Q: The target is a DUF968 domain-containing protein from Gammaproteobacteria, possibly just one domain of it.

Target sequence: MIPKSKAWRSERYLAWVRSLPCCMTGEEGCEAHHVIGLGWGLSGWGLKAPDSFVMPLTPWAHRMVHQRAEWQPWQVEWLQQTIRAGLTEFANDPDIREQLTHALAFIAAREGATA

Starting minibinder: RRKLSREEFRRLYVQAMRDVARAAGRGEREVFDPDDEEDEEFFEEAFEIYERYYDDDDEFSAALGAFLRKLARRKRISGAILAPIFVRAFILDR

Predicted complex (target, then binder):
């Protein structure tokens, strides 16, 4: 994963993520929420995570994750679930597949090295 | 919306656990067994959170999120199943 030069962006992927049910509530009407607050070096101070690090959350759930530290660790499982579904959906899009594969490996390395 | 009694809260909690079991394709007693001491301890923790924070939606939501992470680890159940069921039952539909 190469976050520090140019973060990967894909409107095609984001549009698909917005069509998924909310990870927190199961409701429709989601934004593509970029991961925050996990100490992964992907966000903060004007930095936005690559589009491969998004999950579907309604506006209410999105605000809860931003406002409540207790919900932030949930992002790990929600990202993994979203990315795995994306690998199925975009099986024949090499660019998206490559980025989702790298994101999933990044998350696995972080979860294996830290709690 | 009024404060739930312990029995009313338990009925909602048990129903939520049944819904989790159905969504996860697991047996109801695999997910919540009233004869299992640890399952009852988890229920008591959930009820204590409700007792403490029932009139403070922000604090209740945060405490519920932390509790559900522990429950997910204990039962090895996906957060994609567990969170929506409990958030709907105890936060959105209140």

The structures here are predictions, and every effect on binding comes from a computed assessment of the interface rather than from an experiment.

The binder's P84, in helix 4, rests against M24 and T25 in a target loop. What does P84Q do?

A: The design ranks lower than the start, which remains the reference. The complex cannot be modelled with confidence, so glutamine's contacts are unknown. A longer, polar side chain may fit poorly where the compact proline ring meets the loop.

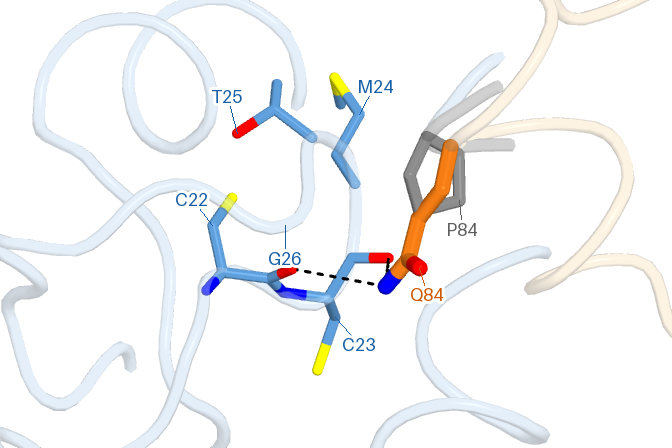
P84Q beside target residues C22 to G26, with the old side chain gray, the new one orange and the target's residues blue. In every panel, a dashed line is a polar contact in that particular model; the text goes by what most predictions agree on, which may be fewer bonds.

Q: Further along helix 4, V87 lies against the target's W60 and W71. How does V87F fare?

A: The predicted effect is negative, and the binder's placement becomes uncertain. Phenylalanine can pair well with tryptophan, but a space that suits valine may be too small for a ring.

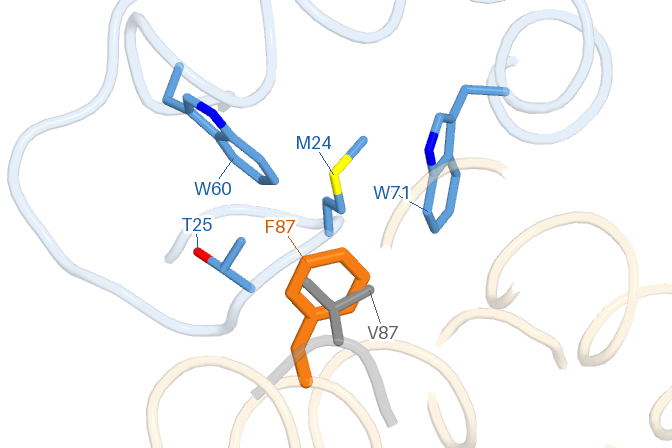
V87F with the target's M24, T25, W60 and W71.

Q: In binder helix 3, L68 touches the target's W74. What about L68I?

A: It ranks far lower, with no dependable model of the complex. Isoleucine matches leucine in size, but it branches right next to the backbone, which may spoil the fit to W74 or the binder's own packing.

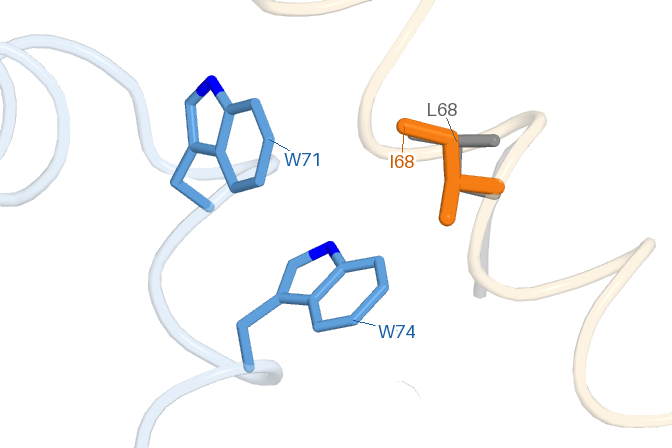
L68I near the target's W71 and W74.

Q: P84Y puts an aromatic ring in place of the proline that meets the target's M24 and T25. What follows?

A: The modelled interface deteriorates sharply, and no reliable arrangement emerges. Taken with glutamine, this suggests there is little room beside the loop.

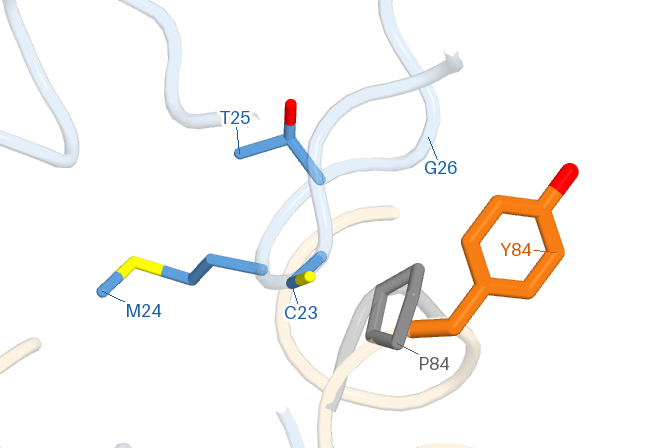
P84Y alongside target residues C23 to G26.

Q: And L68F, replacing the leucine that leans on the target's W74?

A: The predicted effect is strongly negative, and the prediction cannot settle where the binder sits. A broad, rigid ring may be hard to accommodate. Since isoleucine also does badly, being hydrophobic seems insufficient here.

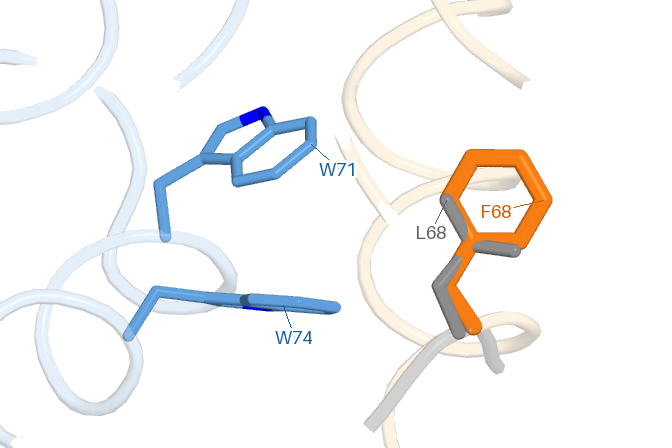
L68F with the target's W71 and W74.

Q: D58, in binder helix 3, only grazes the target's R68. What happens with D58T?

A: The ranking hardly moves, so the start stays the reference. Threonine contacts the target's M64 and R68, and the binder's L92 reaches the target's E27. Meanwhile, binder S78 loses its hydrogen bond to target Q81, and binder P84 and L92 part from target M24 and W60, respectively. The gains and losses may simply cancel.

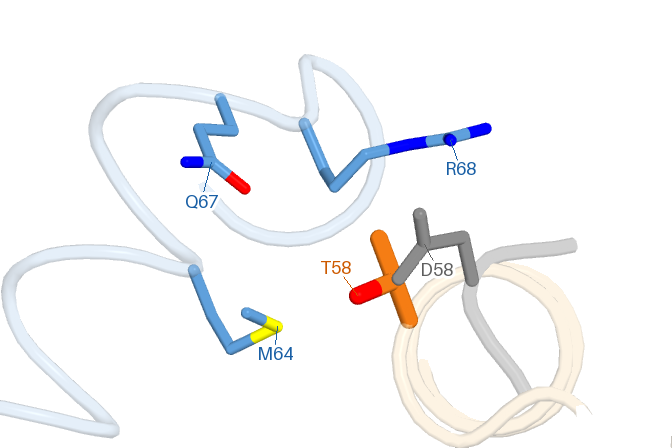
D58T near the target's M64, Q67 and R68.

Q: P84L offers the target's M24 and T25 a leucine instead of proline. How does it compare?

A: It ranks far below the reference and yields no trustworthy complex. Polar, aromatic and aliphatic replacements all lose ground, so proline's compactness, or the way it shapes the backbone, probably matters.

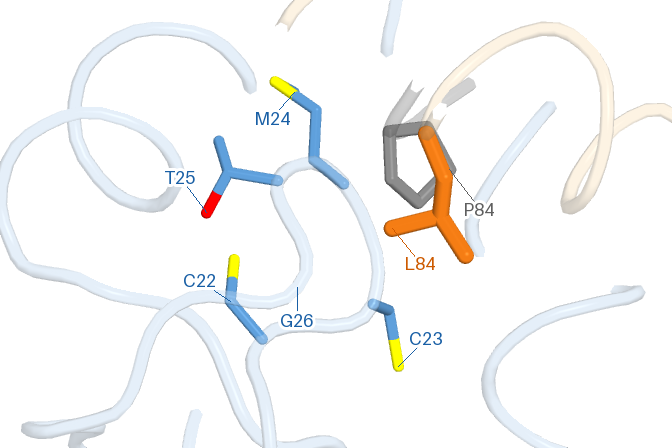
P84L beside target residues C22 to G26.

Q: G65, in binder helix 3, makes a backbone hydrogen bond to the target's W74. What comes of G65A?

A: The modelled interface improves greatly, and this design becomes the reference. Alanine keeps the hydrogen bond and now nestles against the target's E70 and W71. Its methyl group likely fills a small gap, and alanine also favors a helix more than glycine does.

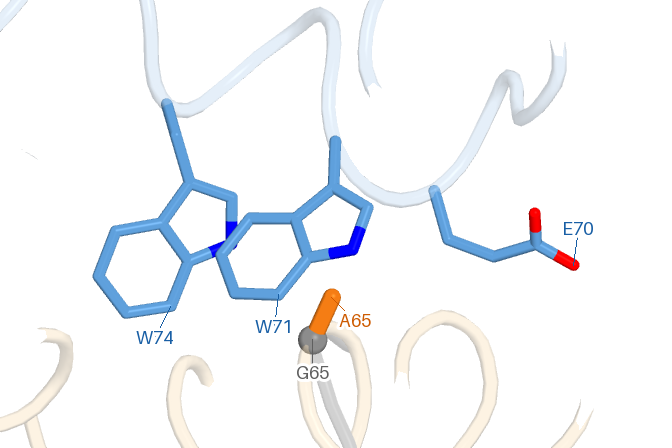
G65A among the target's E70, W71 and W74.

Q: That alanine touches the target's E70 and W71 and bonds through its backbone to W74. What does A65K do?

A: The predicted effect is negative by a wide margin, leaving the bound arrangement in doubt. Lysine could in principle attract E70, but a gap that takes a methyl group probably cannot hold a long, charged chain. Alanine stays.

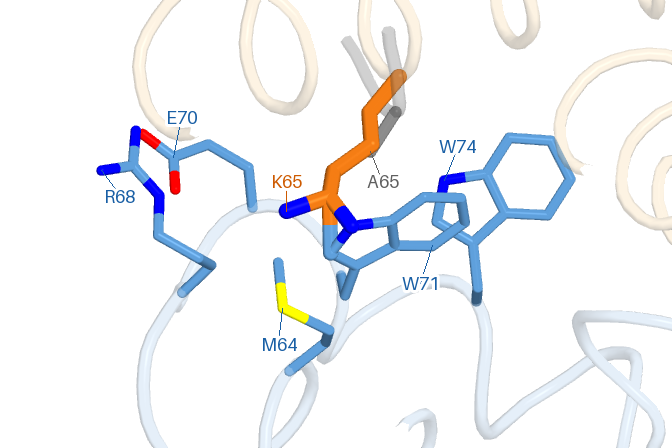
A65K with the target's M64, R68, E70, W71 and W74.

Q: In the current reference, the binder's D58 lies against the target's M64. How about D58E?

A: This design ranks higher and takes over as the reference, carrying G65A with it. Glutamate keeps the M64 contact, settles against the target's R68 and forms a salt bridge with it. The extra methylene plausibly brings the negative charge within reach of the arginine, a pairing that neutral threonine cannot offer.

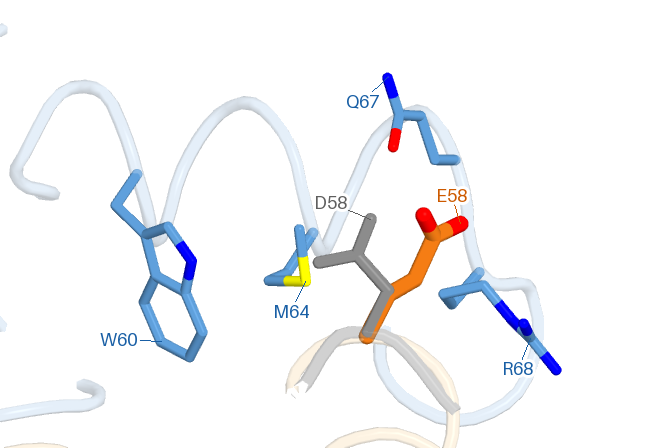
D58E near the target's W60, M64, Q67 and R68.

Q: The binder's R69, in helix 3, lies across the target's P73 and W74. What is the effect of R69P?

A: The modelled interface improves, so R69P joins G65A and D58E in the reference. Proline keeps contact with W74 but not with P73. It often disrupts helices, and the contacts do not explain the gain. Perhaps a compact, rigid residue sits more comfortably against the tryptophan.

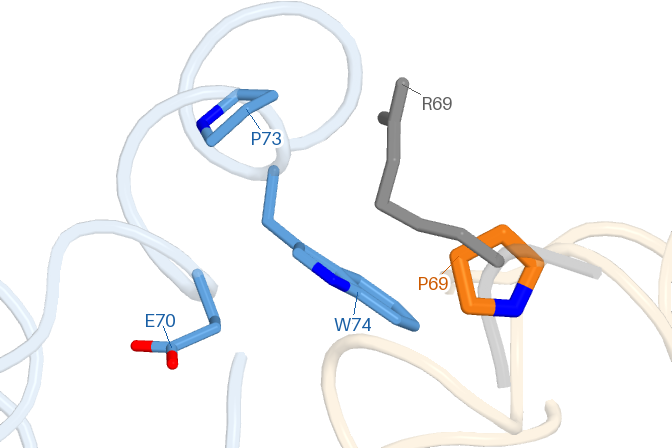
R69P with the target's E70, P73 and W74.

Q: R88, in binder helix 4, hydrogen-bonds to the target's backbone at T25 and G26. What if it is shortened, with R88A?

A: The predicted effect is neutral, and the reference stands. Alanine loses those bonds and just brushes T25. Elsewhere, binder A80 gains a backbone hydrogen bond to target E77, and binder V87 meets T25. Either these compensate, or the arginine's bonds contribute little, as exposed hydrogen bonds often do.

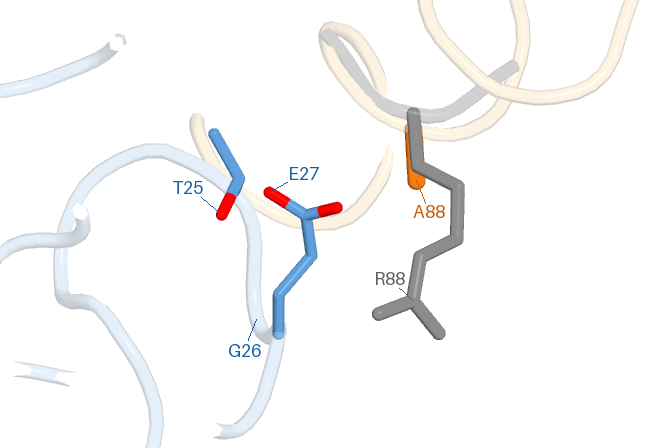
R88A beside the target's T25, G26 and E27.

Q: The binder's P69 now rests on the target's W74. How does P69M rank?

A: Lower, so proline is kept. Methionine touches both P73 and W74 on the target, as arginine did, and the binder's P84 picks up contact with the target's M24. More contact evidently need not help. Both long, flexible residues trail proline, which supports a preference for compactness or rigidity.

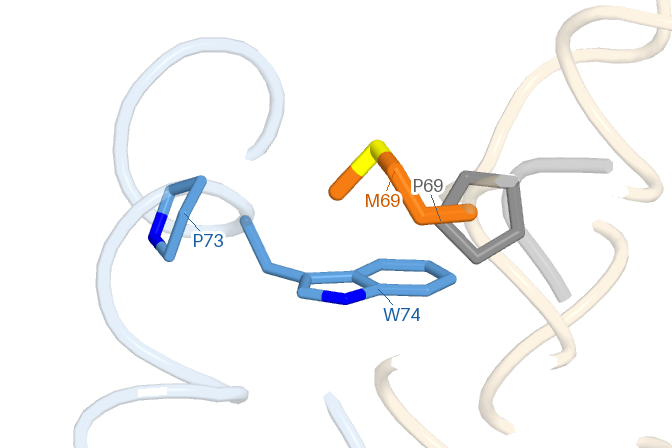
P69M next to the target's P73 and W74.

Q: S61, in binder helix 3, sits against the target's W60 and W71, hydrogen-bonding to W71 through both side chain and backbone. What does S61V bring?

A: The modelled interface deteriorates badly. Valine keeps the backbone bond, touches both tryptophans and adds the target's M64, but it has no hydroxyl for the side-chain bond. Binder E58 loses its packing and salt bridge with target R68, while binder V87 trades target W60 for T25. The missing hydroxyl and the added bulk may both contribute.

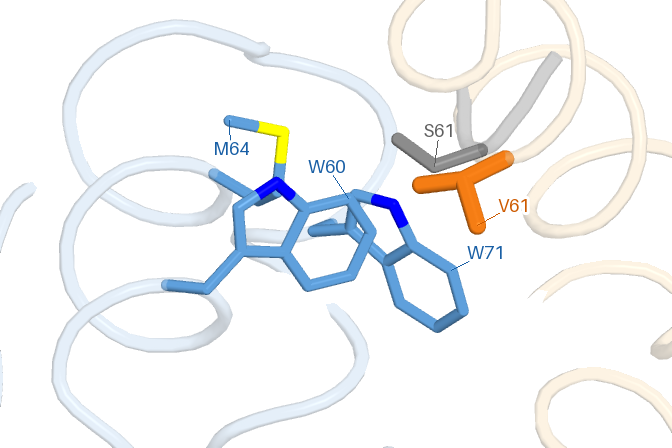
S61V among the target's W60, M64 and W71.

Q: The binder's E58 contacts the target's M64 and R68, forming a salt bridge with the latter. What about E58Y?

A: The predicted effect is negative, and glutamate stays. Tyrosine retains M64 but loses R68, although the binder's L92 regains the target's W60. Of the residues tried here, only glutamate makes the salt bridge, which probably explains its advantage.

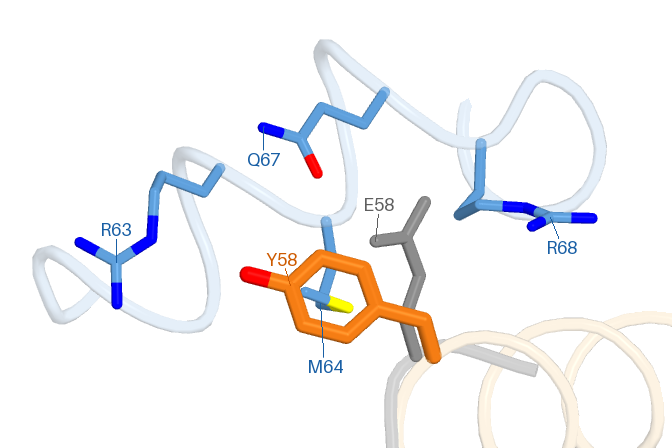
E58Y with the target's R63, M64, Q67 and R68.

Q: A62, in binder helix 3, sits by the target's R68 and E70. How does A62W turn out?

A: It ranks about level with the reference and is not adopted. Tryptophan spreads over the target's M64, Q67, R68 and E70 and hydrogen-bonds to the M64 backbone, while binder A83 meets target W71. However, binder E58 loses its contact and salt bridge with R68. There seems to be room for a ring, at the price of that charge pair.

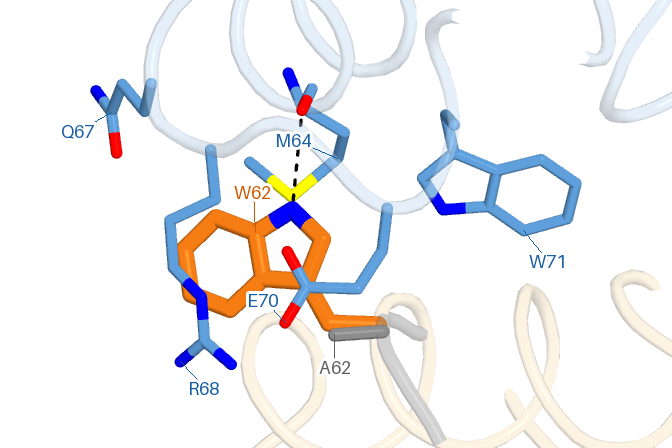
A62W amid the target's M64, Q67, R68, E70 and W71.

Q: Returning to the binder's L68, against the target's W74, what does L68M do?

A: The modelled interface is essentially as good as before, and leucine remains. Methionine touches the target's W71 as well as W74, and binder A80 gains a backbone hydrogen bond to target E77. A flexible, unbranched chain may adapt where isoleucine and phenylalanine cannot, though those were tried on the starting design.

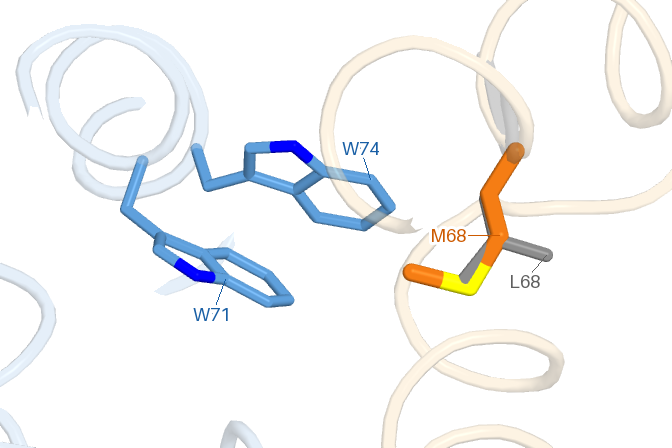
L68M near the target's W71 and W74.

Q: E59, in binder helix 3, also forms a salt bridge with the target's R68. What is the result of E59Q?

A: The predicted effect is negligible, leaving the reference unchanged. Glutamine makes only glancing contact with R68, and the backbone bond from binder A80 to target E77 appears again. This salt bridge looks dispensable, perhaps because the binder's E58 already pairs with the same arginine.

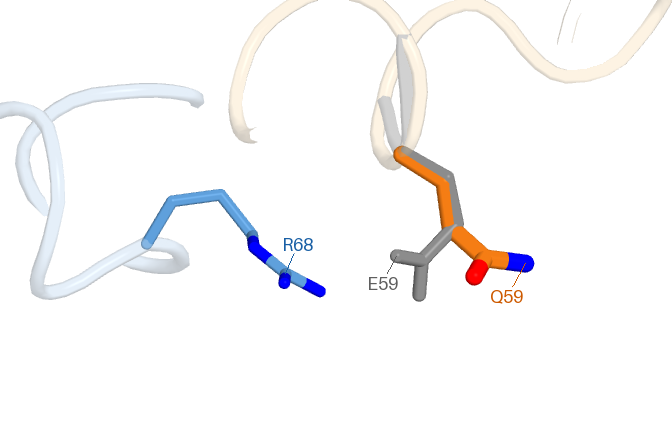
E59Q beside the target's R68.

Q: The binder's D57, in helix 3, just skims the target's W60. And D57A?

A: The design ranks much the same and is not carried forward. Alanine is equally marginal to W60. Binder A80 bonds through its backbone to target E77 and binder L92 touches W60, without evident benefit. Position 57 appears too peripheral for its charge to matter much.

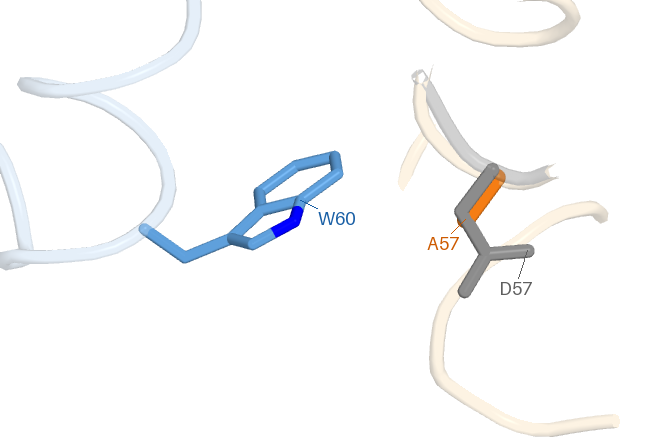
D57A next to the target's W60.

Q: Which design is best overall?

A: The one with D58E+G65A+R69P. It ranks far higher than the start, and its interface is predicted with confidence. G65A makes the largest step.

Final sequence: RRKLSREEFRRLYVQAMRDVARAAGRGEREVFDPDDEEDEEFFEEAFEIYERYYDDDEEFSAALAAFLPKLARRKRISGAILAPIFVRAFILDR

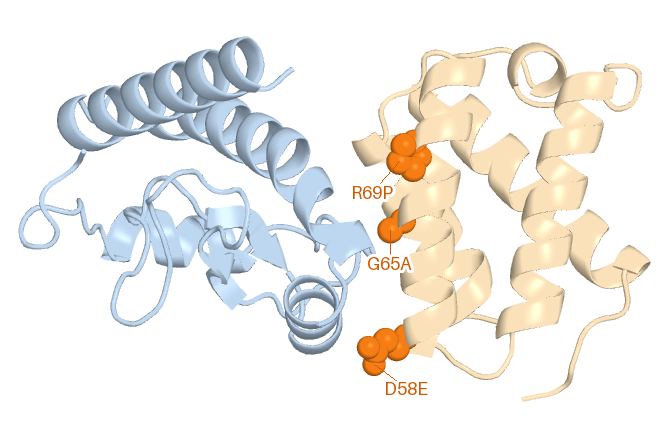
The whole final complex, with the target pale blue, the binder pale orange and the side chains that differ from the start as orange spheres.

Q: What does this target want from a binder?

A: The predictions favor a close fit of helices 3 and 4 around the target's W60, W71 and W74, mostly through small or medium side chains. In helix 3, they favor serine at 61 to hydrogen-bond with W71, alanine at 65 against E70 and W71, and leucine or methionine at 68 and proline at 69 against W74. Glutamate at 58 supplies the preferred charge pairing with the target's R68.

In helix 4, they favor proline at 84 by the target's T25 loop and valine at 87 against W60 and W71. The binder's S78, A80, A83, I91 and L92 also line the interface, but their preferences are untested. Positions 57, 59, 62 and 88 each tolerate the replacement tried.

The predictions argue against larger residues at 84, a ring at 87, isoleucine or phenylalanine at 68, lysine at 65, valine at 61, tyrosine at 58 and long, flexible chains at 69. They favor filling small gaps while preserving the serine's hydrogen bond and the E58 salt bridge, rather than adding bulk for more contact.